The binder covers a mostly helical patch on arsenate reductase (glutaredoxin) from Flavobacteriales, where exposed phenylalanines lie among many acidic side chains. The structures and binding effects described here are computed estimates, which only experiments could confirm.

Target sequence: MSEYTIYHNPRCSKSREALSYLENNQLKYRVVRYLDEALTFEDLQEVLDKLDIEAIELVRTNEKIWKEQFADKELDEDEIIFSMLEYPQLIQRPIIVLNDRAVIGRPTNQIEELRK

Starting nanobody (VHH) sequence: QVQLQESGGGSVQAGGSLKLSCAASGRTFSMSAVGWFRQAPGQDREFVATINPDGLTHYADSVKGRFTISRDNAKNTGYLQMNSLKPEDTAVYYCAAFVADEDSPGITDFYWGQGTQVTVSS

Backbone model:
């Protein structure tokens, strides 16, 4: 049985809601607390590929650090990924992964796309 | 004004070694995340290696076991030791780093180096 991975921030209500969804549906999952254990450049590349989005779409662009340090710059894909390694709080959450696919759980019912 | 300067590039025969350096200049600063990227003519830039802010290192599969990234915070310098070089490693190598400025505590800024050519002959 395939196992879900949730990239989780316990201080984020949508991230907690997604974890509850997995639990309440008795889905097999593991938790990555990406603010506590660093993601690699390749981890982010893989997540972006599974999400099938551009790096800017994974960034929390309303964060103060983003607005102050990056928002007025024209950054390429590598630069945006590298910024998320430096400031992991920029990473949008929750991210739910199953096999070669992923969704951002905003809204939480996006997780249902992984079950089809 | 922080600047990153690469050095140590050059020409080498296949199987040889080179050590690249990436020095940050300025009076007081520290390096956080450091990365090495490379670009061959007509190809997209590719990731080679990184050190995360906490010091954890990671490598592209194509260089694992042959390249070693390191950082010397006392000298504000990153390094890329390249062993067992192959013609496929020929590229311009760029360092990238987040560097903390003395005037902005707890904030880092992103910089690229100018690039250094590595050429590996068969």

Residues are numbered sequentially along each chain, without an antibody numbering scheme. In the starting complex, binder residues from all three CDR loops gather around target Phe82 and Glu86. The binder's framework also takes part: Phe37 and Phe47 lie against target Phe41, and Arg45 forms salt bridges with target Asp76 and Asp78. Each design is made from the best one so far, the incumbent, and compared with it.

## Design 1: Phe98→Tyr, Ile107→Trp, Thr108→Asp

Three CDR3 swaps come together. Binder Phe98 rests against target Phe70, Phe82, Ser83 and Glu86, Ile107 grazes target Gln69 and Tyr87, and Thr108 hydrogen-bonds to target Glu86 and Tyr87. By the model, this design is far less likely to bind. It cannot be placed reliably on the target, and no single swap can be blamed.

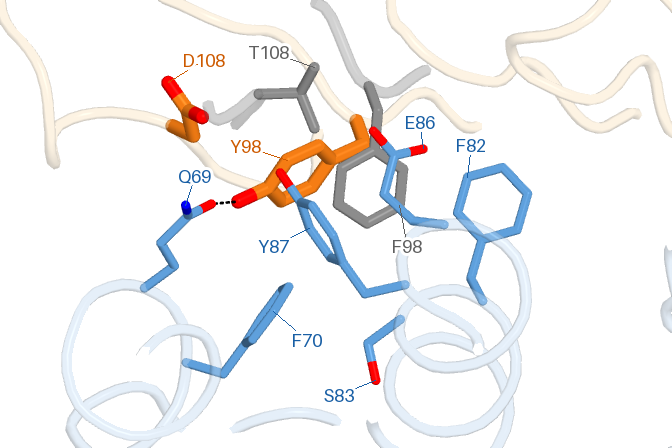
Phe98→Tyr and Thr108→Asp near target Phe70, Phe82, Glu86 and Tyr87, with old side chains gray, new ones orange and target residues blue. Each close-up shows one of several predicted models, with close polar atoms joined by dashes; only those that persist from model to model count as bonds in the text.

## Design 2: Phe98→Leu

Leucine replaces the CDR3 ring that meets target Phe70, Phe82, Ser83 and Glu86. Predicted affinity decreases. Leucine keeps these contacts except Ser83, but binder Ala33 loses its backbone hydrogen bond to target Glu86, Pro53 its contact with that residue, and Asn52 its bond to the target Leu39 backbone. Binder Thr108 gains a hydrogen bond to target Gln69. The smaller side chain probably fills this aromatic site less well.

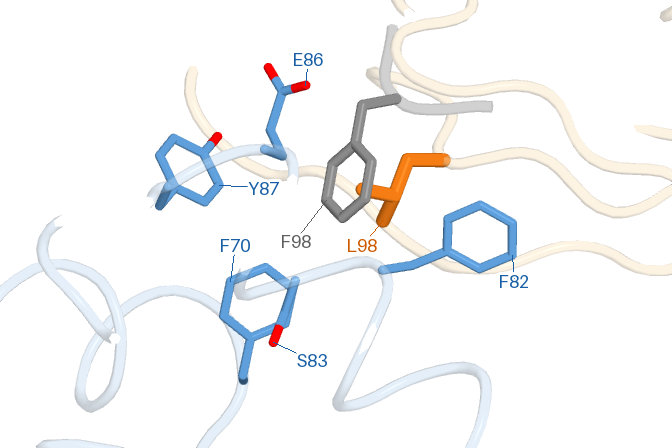
Phe98→Leu among target Phe70, Phe82, Ser83, Glu86 and Tyr87.

## Design 3: Ile107→Gln

Binder Ile107, which only brushes target Gln69 and Tyr87, becomes a polar glutamine. The design ranks about the same, and the starting sequence remains the incumbent. Glutamine makes only glancing contact with target Glu68, Gln69 and Tyr87, so neither side chain appears to contribute much.

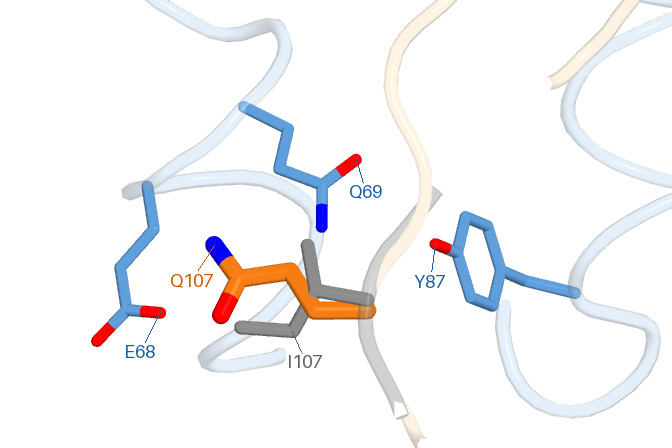
Ile107→Gln beside target Glu68, Gln69 and Tyr87.

## Design 4: Gly35→Tyr

In CDR1, a tyrosine ring is added where Gly35 lies just within reach of target Phe82. The swap is predicted to destabilize the complex severely, and no dependable binding arrangement emerges. Glycine may leave room that the target's ring or neighboring binder side chains need.

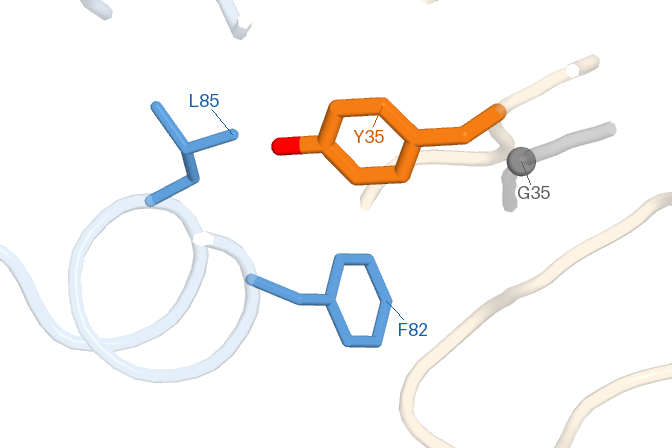
Gly35→Tyr with target Phe82 and Leu85.

## Design 5: Phe110→His

Phe110 in CDR3, which leans on target Glu79 and Phe82, is exchanged for histidine. The nanobody is predicted to bind more weakly. It also docks differently, with His110 against target Arg11. A smaller, more polar ring may be less able to maintain the original hydrophobic contact.

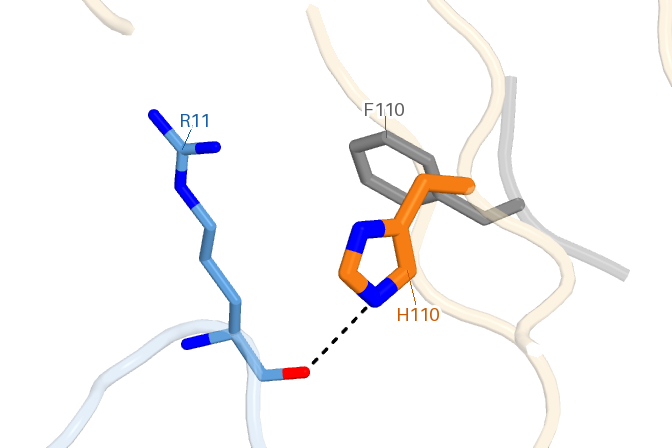
Phe110→His near target Arg11, with the old binder laid onto the new pose.

## Design 6: Ser32→Arg

Arginine takes the place of CDR1 Ser32, a hydrogen-bond partner of target Glu86. The design ranks far lower, and the model finds no convincing placement for it. Although a positive charge could complement the glutamate, so long a side chain may not fit at this position.

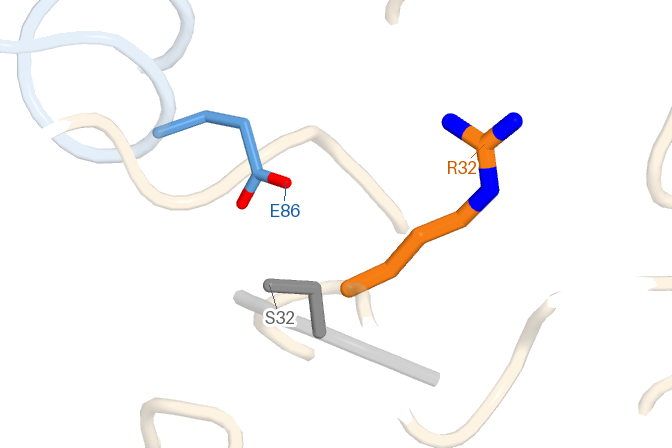
Ser32→Arg near target Glu86, with the variant laid onto the earlier design's pose.

## Design 7: Thr108→Pro

Proline replaces CDR3 Thr108, which touches target Glu86, hydrogen-bonds to it and to Tyr87, and also bonds to Tyr87 through the backbone. Predicted affinity increases, and this design becomes the incumbent. Only the backbone bond survives, while neighboring binder Asp109 gains a salt bridge with target Lys73. Proline restricts backbone motion and may hold the loop in a shape worth more than the lost hydroxyl.

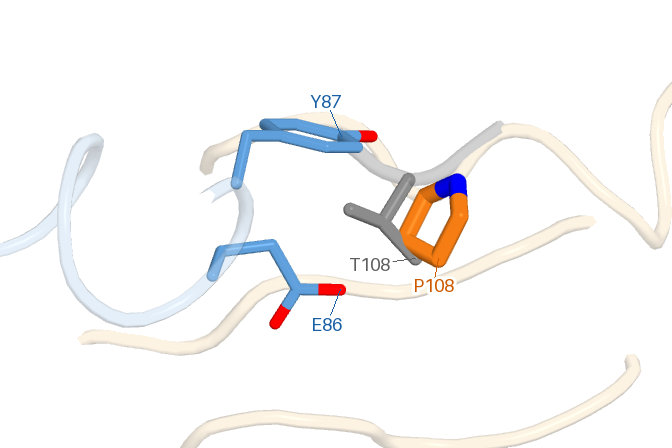
Thr108→Pro next to target Glu86 and Tyr87.

## Design 8: Pro53→Phe

CDR2 Pro53, which sits against target Glu86, becomes phenylalanine. By the model, the result is less likely to bind. The ring meets target Pro88 instead. Target Glu42 also loses its contact with binder Phe47, and now touches and hydrogen-bonds to binder His58. This suggests that the bulky ring shifts CDR2 and the adjacent framework into a poorer fit.

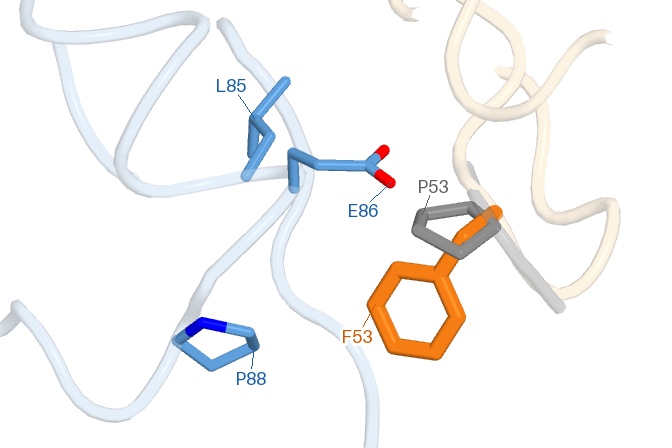
Pro53→Phe with target Leu85, Glu86 and Pro88.

## Design 9: Phe98→His

Histidine is tried in place of binder Phe98, which in the incumbent contacts target Tyr87 as well as Phe70, Phe82, Ser83 and Glu86. Predicted affinity decreases sharply, with no trustworthy structure for the complex. Together with the leucine result, this suggests that the site favors a side chain both large and nonpolar.

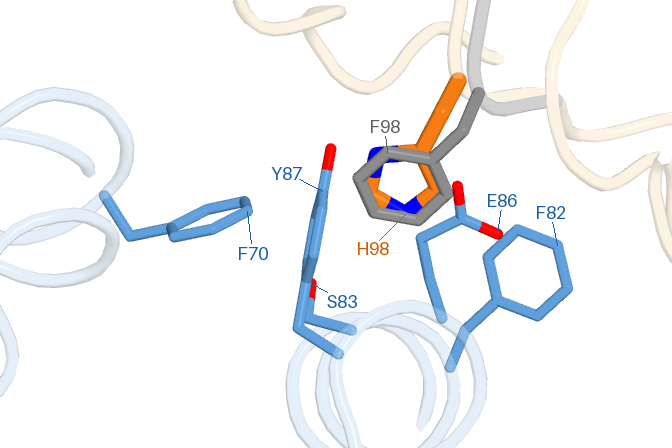
Phe98→His amid target Phe70, Phe82, Ser83, Glu86 and Tyr87.

## Design 10: Ala33→Leu

This swap enlarges CDR1 Ala33, which touches target Phe82 and makes a backbone hydrogen bond to target Glu86. It is predicted to stabilize the complex and is carried forward alongside Pro108. Leucine keeps both interactions and reaches target Leu85, while binder Phe37 gains contact with target Phe82. The longer side chain probably fills spare room over this hydrophobic surface.

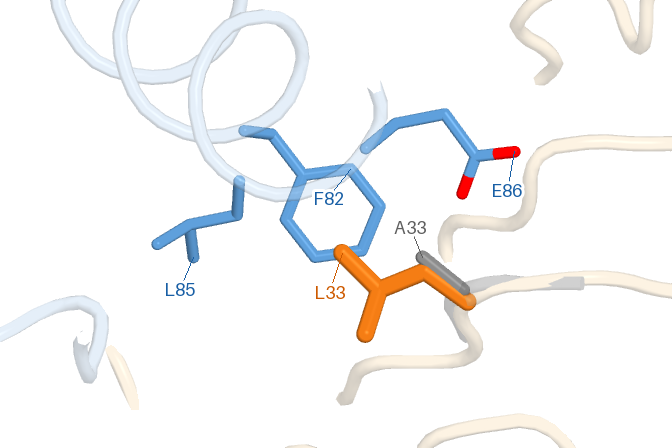
Ala33→Leu beside target Phe82, Leu85 and Glu86.

## Design 11: Val34→Arg

The next CDR1 residue, Val34, has only marginal contact with target Phe82 and is changed to arginine. The design is predicted to bind much more weakly. Arginine finds no lasting partner on the target. Binder Ser32 and Leu33 lose their hydrogen bonds to target Glu86, and binder Phe98 parts from target Phe82, although binder Phe110 gains target Phe70 and Ser83. This position usually faces a nanobody's core, where a long, charged residue could distort CDR1.

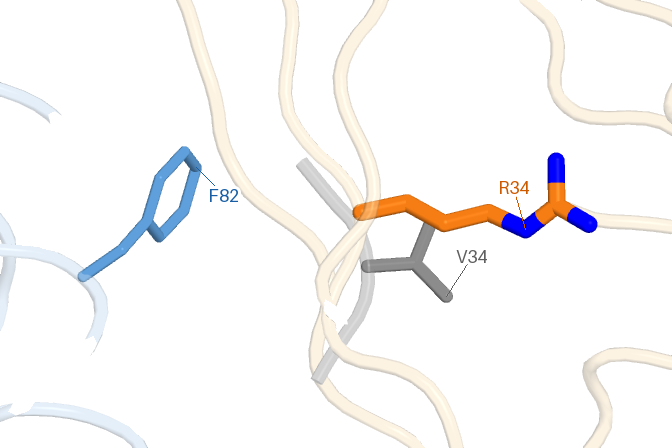
Val34→Arg near target Phe82.

## Design 12: Pro108→Asp

Aspartate replaces binder Pro108, whose backbone now hydrogen-bonds to target Gln69 and Tyr87. This design ranks lower than the incumbent. The Tyr87 bond remains, but the new carboxylate lies close to target Glu86, and binder Asp109 loses its salt bridge with target Lys73. Charge repulsion and a more flexible loop are both plausible causes.

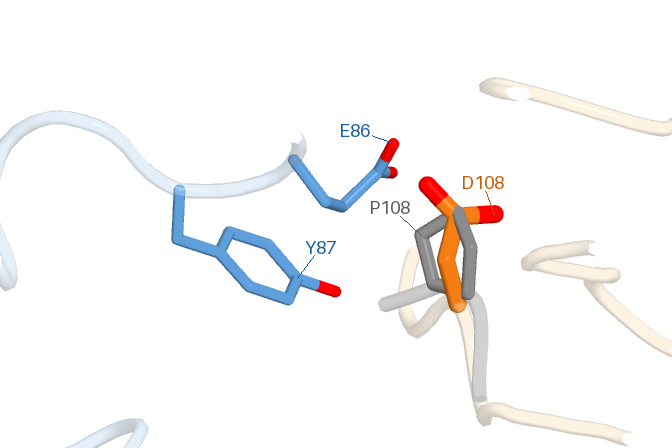
Pro108→Asp with target Glu86 and Tyr87.

## Design 13: Ser32→Gly, Phe98→Leu, Ile107→Arg

Before these swaps, binder Ser32 hydrogen-bonds to target Glu86, Phe98 occupies the site by target Phe70 and Phe82, and Ile107 rests on target Gln69. The combination is predicted to destabilize the complex. Gly32 and Arg107 hardly engage the target, and Leu98 lacks phenylalanine's contacts with target Ser83 and Tyr87. Binder Ala96 leaves target Phe82, and Pro108 loses its bond to target Tyr87, though Pro108 gains packing against target Gln69 and Phe110 against target Ser83. Leucine is a likely contributor, given its earlier result alone.

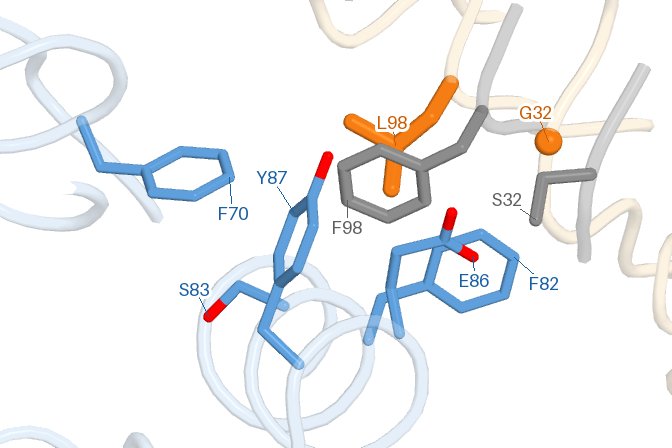
Phe98→Leu and Ser32→Gly around target Phe70, Phe82, Ser83, Glu86 and Tyr87.

## Design 14: Phe110→Tyr

A hydroxyl is added to binder Phe110, the ring lying against target Glu79 and Phe82. Weaker binding is predicted. Tyrosine keeps Glu79 and reaches target Phe70, Lys73 and Leu75, but gives up Phe82. Histidine lost that contact too, which suggests that staying against Phe82 matters more than touching additional residues.

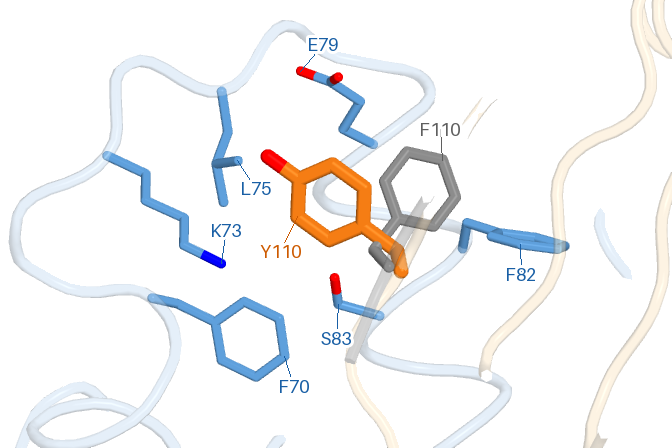
Phe110→Tyr among target Phe70, Lys73, Leu75, Glu79 and Phe82.

## Design 15: Val34→Met, Phe98→Leu, Ile107→Arg

In the incumbent, Val34 skims target Phe82, Phe98 contacts target Phe70, Phe82, Ser83, Glu86 and Tyr87, and Ile107 meets target Gln69. With all three swapped, predicted affinity decreases. Met34 stays peripheral, while Arg107 keeps the Gln69 contact and forms a salt bridge with target Glu68. Leu98 retains only target Phe82 and Glu86, and binder Ala96 and Pro108 again lose target Phe82 and Tyr87, respectively. Poorer central packing may outweigh the new charge pair.

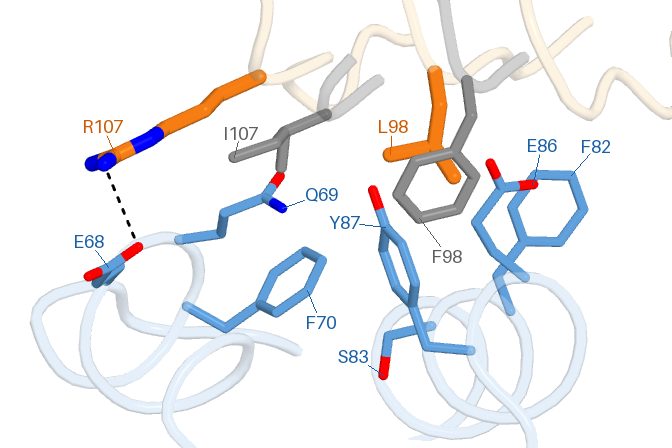
Phe98→Leu and Ile107→Arg with target Glu68, Gln69, Phe70, Phe82 and Glu86.

## Design 16: Ser32→Gly, Pro53→Arg, Ile107→Arg

Each CDR receives a swap. Binder Ser32 hydrogen-bonds to target Glu86, Pro53 no longer has a consistent target partner, and Ile107 lies against target Gln69. The design is predicted to bind more tightly and becomes the incumbent. Gly32 has little contact with target Glu86, which now forms a salt bridge with Arg53. Arg107 pairs with target Glu68 and lies along target Ile65 and Gln69, despite the nearby positive charge of target Lys64. The arginines plausibly complement the acidic surface, but the three contributions cannot be separated.

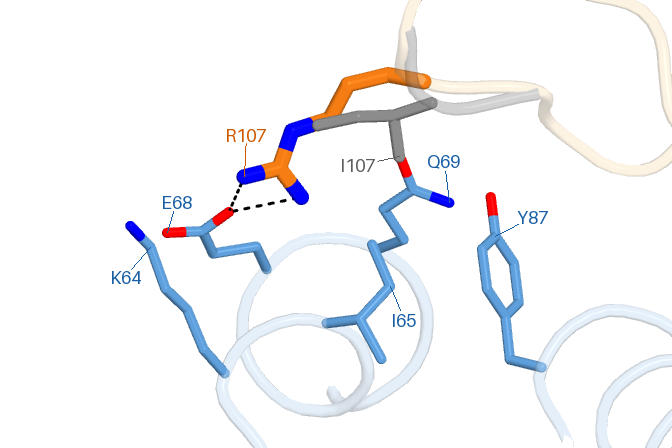
Ile107→Arg near target Lys64, Ile65, Glu68, Gln69 and Tyr87.

## The final design and what the target favors

Design 16 is the best overall, carrying Ser32→Gly, Ala33→Leu, Pro53→Arg, Ile107→Arg and Thr108→Pro. It ranks far higher than the starting nanobody, and its interface is predicted with confidence.

Final sequence: QVQLQESGGGSVQAGGSLKLSCAASGRTFSMGLVGWFRQAPGQDREFVATINRDGLTHYADSVKGRFTISRDNAKNTGYLQMNSLKPEDTAVYYCAAFVADEDSPGRPDFYWGQGTQVTVSS

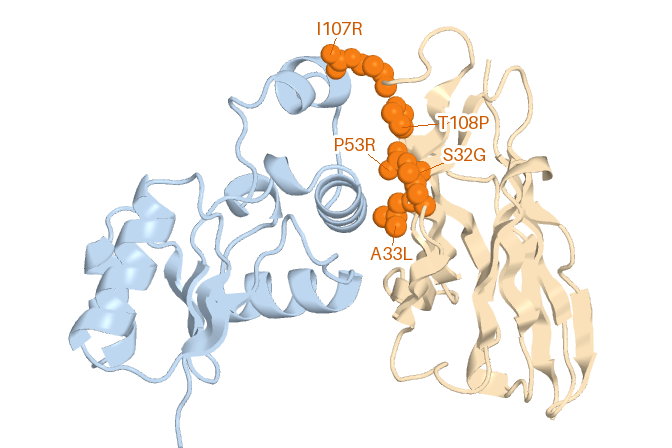
The final complex, with the target pale blue, the binder pale orange and side chains that differ from the start as orange spheres.

The predictions favor a closely fitted hydrophobic center around target Phe82, with phenylalanine at binder positions 98 and 110 and leucine at 33. They also favor proline at 108, which comes with a salt bridge from binder Asp109 to target Lys73. Around this center, arginines at 53 and 107 meet target Glu86 and Glu68, and are favored as a set with Gly32. Framework Phe37, Phe47, Arg45 and Trp112 keep their contacts with target Phe41 and nearby acidic residues, though no design tests them.

The predictions argue against smaller or more polar replacements for binder Phe98, histidine or tyrosine at 110, bulky rings at 35 or 53, and an acid at 108 beside target Glu86. Arginine at 32 or 34 is strongly disfavored, so even on this acidic surface, positive charge appears useful only where it has room to reach a carboxylate without disturbing the hydrophobic center.